# Designing a minibinder against a Bacillus restriction endonuclease

The target, a Bacillus restriction endonuclease: MTLPDISMNGLYDAQVLIRARYLQNDYSVDTLLSLSPREFEYLIAKLYKSLGYNVQLTPPSNDGGKDVVAENQEIGRKERLFIECKRYKKNVGIEKARALVGSITHAKATKGVLIGAKGFTRATINFAKENPSVELIGGQELLHFLDENLGKNWFDLIPKYIKELKEDGNNH

The starting binder, 80 residues long: MTPEQKQALKELRAEFQEIISAFLEPDEDESPEELLKGFKEDVFIVFLRVARQFPDSPEFVRILKEEAEKTIEEYKKAAQ

Predicted starting complex, target first:
Amino acid sequence: MTLPDISMNGLYDAQVLIRARYLQNDYSVDTLLSLSPREFEYLIAKLYKSLGYNVQLTPPSNDGGKDVVAENQEIGRKERLFIECKRYKKNVGIEKARALVGSITHAKATKGVLIGAKGFTRATINFAKENPSVELIGGQELLHFLDENLGKNWFDLIPKYIKELKEDGNNH
Amino acid sequence: MTPEQKQALKELRAEFQEIISAFLEPDEDESPEELLKGFKEDVFIVFLRVARQFPDSPEFVRILKEEAEKTIEEYKKAAQ
């Protein structure tokens, strides 16, 4: 069983179609999926920094490390957010949301944010309604959130964001 | 293979395993056929992202394609 239509010409044609989508319209879920896992984590860290949080993004020594921790230390408004980022063409399932609730409780975070590039299963959405410590952000809502806070050209600026975040968090 | 190619292959394999794990989670709103289609699309996107880093290495690109095909078969077996 083989991949349909995959060839050197098919490789080029797919790249052209992806690029043409960027040039003709606003960014899409496929724009997010074109990023590496680490690039996506940096983008989300930049987003929360633009919201006024102090952010921590530590490269893992192994795969599957912590994604983003965002903190606000203002008196009367202290919070510590655990942010998990999932960038695949599958609705994020309830197991990821359950794990995040467990991490929030164990590590004494204020709130968790589960970010899914496509979206969430009905079970996950219902779980979050019953567990207000977890917020779900994905799909068009995430794209809108990025546009509002980082501007409509955020995709082109990702290398700049990564440089900024590495300079800010040299010891993290 | 060069050190750069070896590292790229290792990272691609890890990303493929993460995608398998995600797609094996239950989703009552998607049929097995829809899940397989989405899985193939995610595998293709990862393959294309990595392959474009090695435009002058058609033999390495062939190795990456074979890895993607193996990953699709691994998912199919696990999803049965």
């Amino acid at each position: 069983m083989t991949l349909p239509d995959i060839s050197m010409n098919g490789l080029y044609d797919a790249q052209v179609l992806i690029r043409a989508r960027y040039l003709q319209n606003d960014y899409s879920v496929d724009t997010l999926l074109s990023l590496s896992p680490r690039e996506f984590e940096y983008l989300i860290a930049k987003l929360y920094k633009s919201l006024g949080y102090n952010v921590q993004l530590t490269p893992p020594s192994n795969d599957g490390g912590k994604d983003v921790v965002a903190e606000n230390q203002e008196i009367g408004r202290k919070e510590r957010l655990f942010i998990e980022c999932k960038r695949y063409k599958k609705n994020v399932g309830i197991e990821k949301a359950r794990a995040l609730v467990g991490s929030i409780t164990h590590a004494k975070a204020t709130k968790g944010v589960l970010i899914g590039a496509k979206g969430f299963t009905r079970a996950t959405i219902n779980f979050a309604k019953e567990n207000p410590s977890v917020e779900l952000i994905g799909g068009q809502e995430l794209l809108h959130f990025l546009d509002e806070n980082l501007g409509k050209n955020w995709f082109d600026l990702i290398p700049k964001y990564i440089k900024e975040l590495k300079e800010d968090g040299n010891n993290h | 293979m060069t050190p750069e190619q070896k590292q790229a292959l290792k990272e691609l394999r890890a990303e493929f395993q993460e995608i398998i794990s995600a797609f094996l989670e239950p989703d009552e709103d998607e049929s097995p056929e829809e899940l397989l289609k989405g899985f193939k699309e995610d595998v293709f996107i990862v393959f294309l992202r990595v392959a474009r880093q090695f435009p002058d290495s058609p033999e390495f690109v062939r190795i990456l394609k074979e890895e993607a095909e193996k990953t699709i078969e691994e998912y199919k077996k696990a999803a049965q």

The site includes a target loop running from Arg87 through Tyr88, Lys89 and Lys90 to Asn91, with Lys118 and Arg122 nearby. The binder meets this positively charged surface with its first two helices and the acidic loop between them. Its second and third helices also touch the target's N-terminal stretch.

All structures and effects on binding described here are computed, not measured. Each variant is compared with the parent sequence, meaning the best design up to that point.

## Glu69→Asp

What does a shorter acid in the binder's third helix do?

Prediction: The rank is about the same, and the parent stays. Glu69 packs against target Thr2 and Leu3, while Asp69 touches Thr2 and hydrogen-bonds to the Leu3 backbone. The two arrangements appear equivalent.

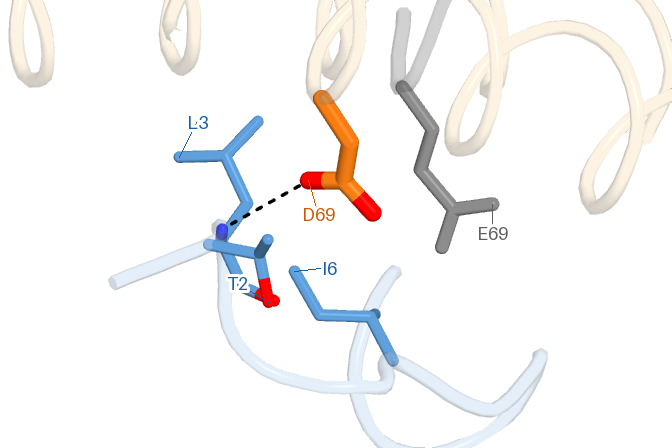
Glu69→Asp beside target Thr2, Leu3 and Ile6, with the old side chain gray, the new one orange and target residues blue. Dashes in these pictures mark polar contacts in a single prediction; the text counts only contacts that most of the models share.

## Phe23→His

How does a smaller, more polar ring fare in the first helix?

Prediction: This variant ranks higher and becomes the parent sequence. Phe23 lies against target Lys89 and Lys90, whereas His23 touches only Lys90. Binder Glu28 gains a hydrogen bond to the backbone of target Ala123. A polar ring may suit these charged surroundings better.

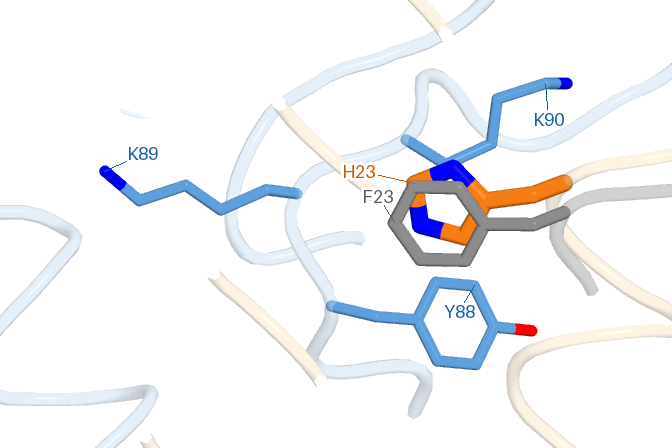
Phe23→His with target Tyr88, Lys89 and Lys90.

## Asp27→Asn + Asp42→Thr

What if the binder's loop and second helix each give up a negative charge?

Prediction: The rank hardly moves, so neither replacement is kept. Asp27 hydrogen-bonds to target Asn91 and touches Thr121; Asn27 bonds to the Asn91 backbone and touches Lys90. Thr42 preserves the contact with target Tyr88 and the bond to the Lys89 backbone, but no longer packs against Lys89. Gains and losses nearby may cancel.

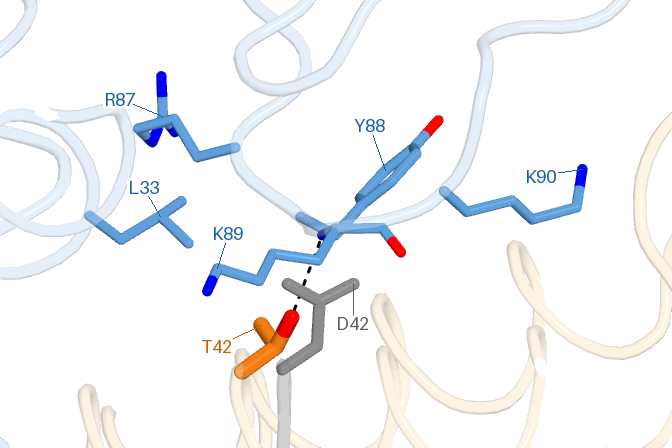
Asp42→Thr among target Leu33, Tyr88, Lys89 and Lys90.

## Glu30→Asp

Does the length of this acid in the binder's loop matter?

Prediction: The shorter version ranks lower and is dropped. Either acid forms a salt bridge with target Lys118, but the binder shifts, losing the bridges from its Glu15 to target Arg87 and its Glu25 to Lys96. Reaching Lys118 with a shorter side chain may pull the binder out of place.

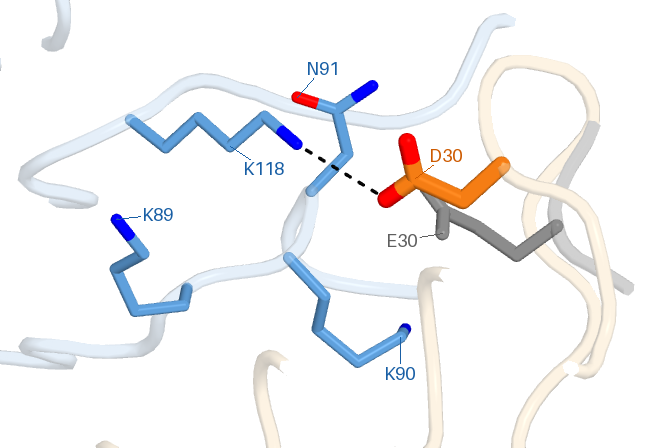
Glu30→Asp with target Lys90, Asn91 and Lys118.

## Ile45→Met

What happens with a flexible, unbranched side chain in the second helix?

Prediction: The variant is roughly level with the parent, which is retained. Ile45 rests on target Leu33, and Met45 on neighboring Ser34. Both are hydrophobic, and either seems to fit.

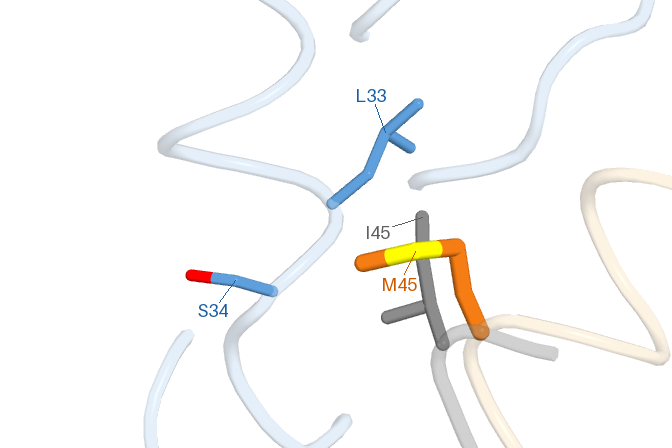
Ile45→Met beside target Leu33 and Ser34.

## Asp29→Pro + Pro55→Phe

What follows when one binder loop gains a proline and another trades one for an aromatic ring?

Prediction: There is no real change in rank, and the parent stands. Pro29 gives up the salt bridge and packing that Asp29 has with target Arg122. Phe55 settles against target Met8, which Pro55 only grazes, and the binder shifts. The new hydrophobic contact may offset the lost bridge.

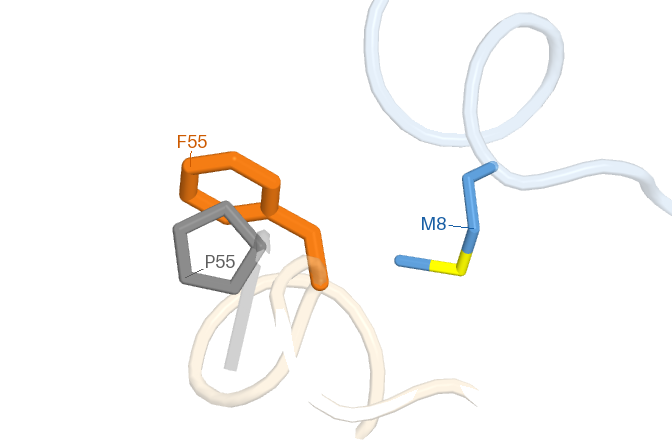
Pro55→Phe next to target Met8.

## Ile45→Phe + Arg49→Leu

How does a more hydrophobic second helix perform?

Prediction: It ranks far lower and is discarded. In the parent, Ile45 touches target Leu33, while Arg49 touches Ser36 and sits near the like charge of Arg87. The variant has no reliable placement on the target. The ring may be too bulky, or leucine a poor partner for this polar patch; the pair cannot tell us which.

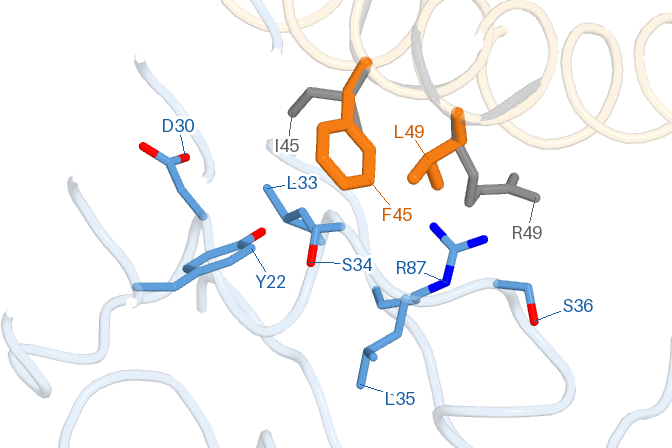
Ile45→Phe + Arg49→Leu overlaid on the parent's pose, near target Leu33, Ser34, Ser36 and Arg87.

## Asp27→Asn + Phe47→Tyr

What about an amide in the loop together with a hydroxyl on a second-helix ring?

Prediction: This pair falls far lower and is not kept. Asn27 touches target Lys90 instead of Asn91 and Thr121. Tyr47 loses the contact Phe47 makes with target Ile6, and the binder moves. Asn27 was tolerated alongside Thr42, which casts suspicion on the tyrosine without isolating it.

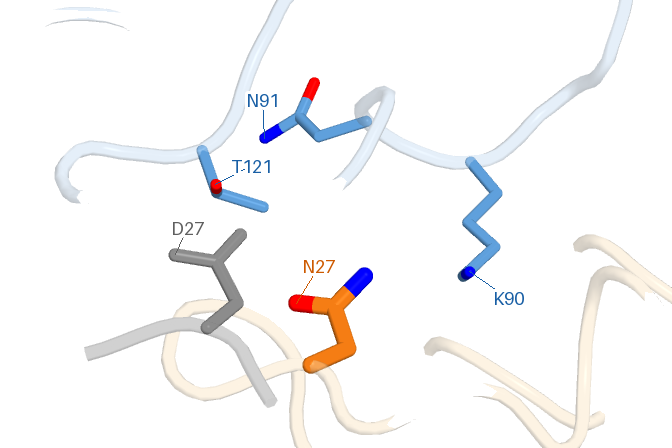
Asp27→Asn with target Lys90, Asn91 and Thr121.

## Ala22→Ser

How much difference does one hydroxyl in the first helix make?

Prediction: The variant ranks far lower, leaving the parent in place. Ala22 packs against target Tyr88 and makes a backbone hydrogen bond to Lys90. With serine, the binder's position becomes uncertain. So close a fit may leave a hydroxyl without room or a bonding partner.

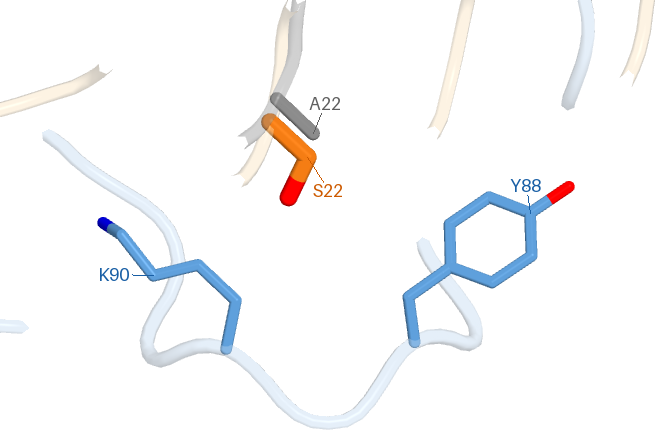
Ala22→Ser beside target Tyr88 and Lys90.

## Asp42→Pro

What does proline do at this point in the second helix?

Prediction: The rank is far lower, and proline is rejected. Asp42 lies against target Tyr88 and Lys89 and bonds to the Lys89 backbone; the variant finds no dependable binding arrangement. Proline cannot make that side-chain bond and probably distorts the helix too.

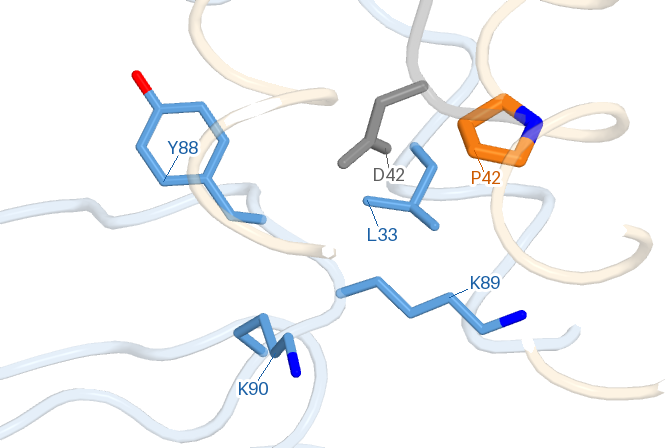
Asp42→Pro among target Tyr88, Lys89 and Lys90.

## Ile20→Lys + Leu48→Lys

What if lysines replace a hydrophobic residue in each of the first two helices?

Prediction: The pair ranks higher and is carried forward as the parent sequence. Position 20 has no lasting target contact before or after. Leu48 touches target Ala14 in the parent, but Lys48 has no steady partner, and binder Phe47 leaves target Ile6 as the pose changes. These contacts do not explain the gain, though less hydrophobic surface might discourage competing orientations.

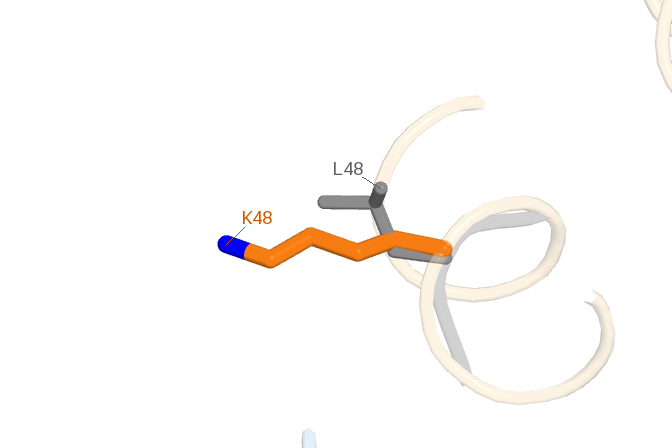
Leu48→Lys with the old binder overlaid on the new pose, and no target residue close enough to draw.

## Glu25→Asn + Pro26→Val

How do two neighboring replacements at the start of the binder's acidic loop fare?

Prediction: They rank far lower, and both are dropped. Glu25 makes a backbone hydrogen bond to target Lys90 and a salt bridge with Lys96, while Pro26 brushes Lys90 and Thr121. The variant cannot be placed with confidence. Lost charge, lost rigidity or both could be responsible.

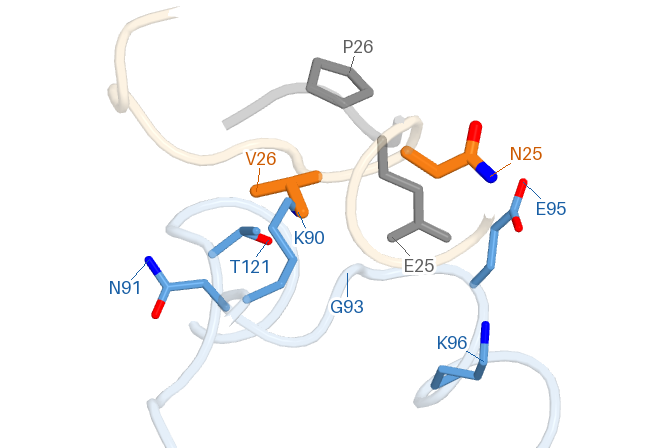
Glu25→Asn + Pro26→Val overlaid on the parent's pose, near target Lys90, Lys96 and Thr121.

## Glu28→Gly + Asp42→Thr

What comes of pairing a glycine in the loop with threonine in the second helix?

Prediction: This combination ranks higher and becomes the parent sequence. Glu28 has no steady partner by now, and Gly28 only skims target Lys90 and Thr121. Thr42 again holds Tyr88 and the Lys89 backbone. As the binder shifts, its His23 reaches target Tyr88, and its Asp27 trades Asn91 and Thr121 for Gly93 and a salt bridge with Lys90. Glycine may let the loop resettle, but neither replacement is tested alone.

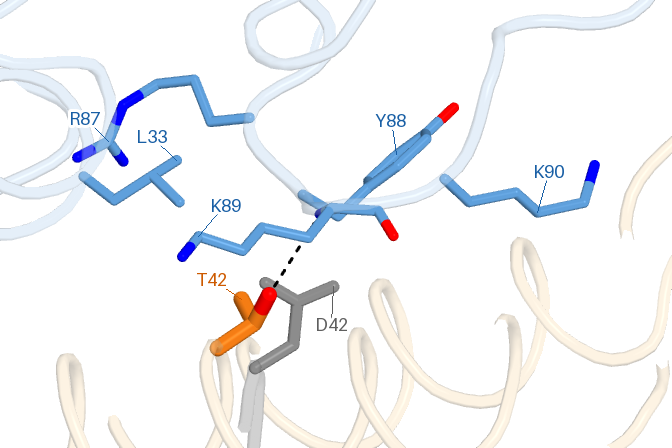
Asp42→Thr with target Arg87, Tyr88, Lys89 and Lys90.

## Asp27→Asn + Asp29→Glu

What happens when one loop aspartate is neutralized and another lengthened?

Prediction: The variant ranks lower, so the parent remains. Asn27 loses the salt bridge to target Lys90 and the bonds to the Ile94 and Glu95 backbone, bonding to the Asn91 backbone instead. Glu29 keeps Asp29's contacts with target Asn91, Thr121 and Arg122. Position 27 is the likelier cause, its charge perhaps mattering more in this pose than earlier.

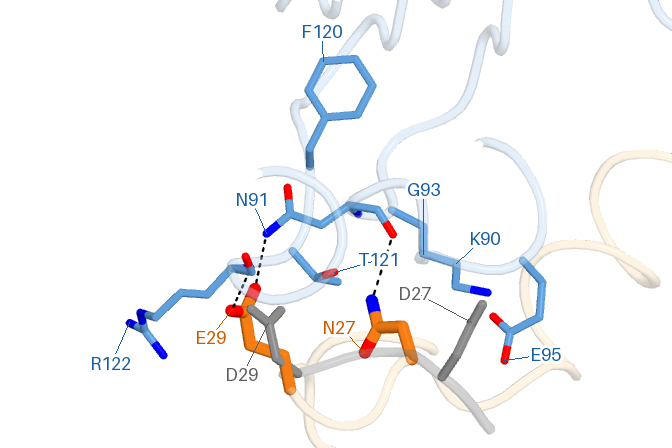
Asp27→Asn + Asp29→Glu among target Lys90, Asn91, Glu95, Thr121 and Arg122.

## Glu25→Phe + Asp27→Glu

How does the loop respond to an aromatic ring and a longer acid?

Prediction: A lower rank results, and neither is adopted. Phe25 forfeits the salt bridge with target Lys96 and only grazes Lys90. Of Asp27's contacts, Glu27 retains just target Gly93, and binder Ala22 loses its backbone bond to Lys90. Both charge and reach appear to matter here.

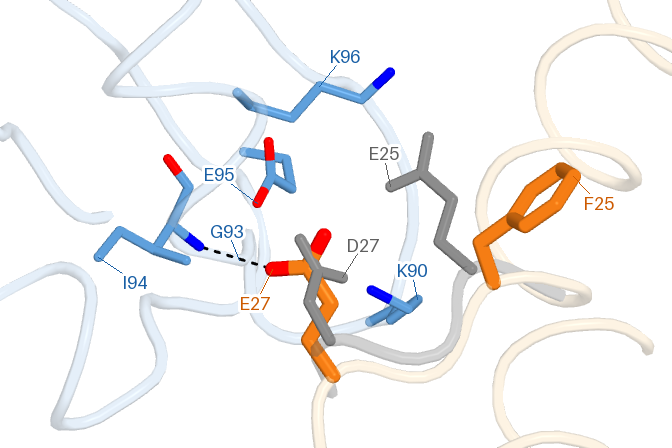
Glu25→Phe + Asp27→Glu near target Lys90, Gly93, Ile94, Glu95 and Lys96.

## Glu30→Leu + Ile45→Val

What about leucine in the loop with a smaller branched residue in the second helix?

Prediction: The pair ranks far lower and is set aside. In the parent, binder Glu30 touches target Lys90, bonds to the Asn91 backbone and bridges to Lys118, while Ile45 covers target Asp30, Leu33 and Ser34. The variant has no reliable pose. Leucine cannot replace those polar bonds, and valine may pack less fully.

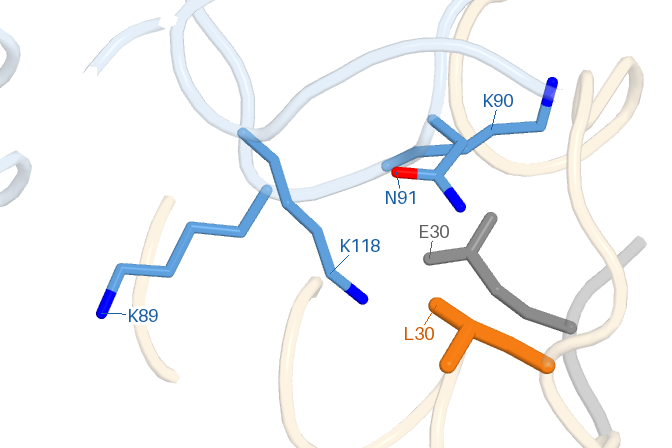
Glu30→Leu overlaid on the parent's pose, with target Lys90, Asn91 and Lys118.

## The resulting design

The best design carries Ile20→Lys + Phe23→His + Glu28→Gly + Asp42→Thr + Leu48→Lys. It ranks far higher than the start, with a confidently predicted interface.

Its sequence: MTPEQKQALKELRAEFQEIKSAHLEPDGDESPEELLKGFKETVFIVFKRVARQFPDSPEFVRILKEEAEKTIEEYKKAAQ

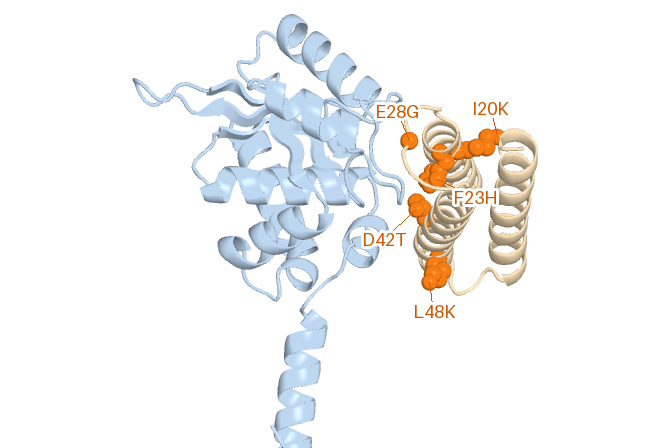
The final complex, with the target pale blue, the binder pale orange and side chains that differ from the start as orange spheres.

## What this target wants

The predictions favor a close fit around target Tyr88, Lys89 and Lys90. On the binder, that means a small nonpolar Ala22, histidine over phenylalanine at 23, and a short hydrogen-bonding residue such as threonine at 42. A medium-sized hydrophobic residue at 45 covers the target's Leu33 and Ser34 patch, with binder Arg49 alongside.

They also favor acids that reach the target's basic residues: binder Glu15 to Arg87, Glu25 to Lys96, Asp27 to Lys90, Glu30 to Lys118 and Glu41 to Lys89. Gly28, Lys20 and Lys48 arrive in improved pairs, while the initial contacts with the target's N-terminal stretch appear dispensable.

The clearest things to avoid are serine at 22, proline at 42 and a shortened acid at 30. Changes to Glu25, Asp27 in its final pose, Phe47 or Arg49, and phenylalanine or valine at 45, also call for caution, though that evidence comes only from paired replacements.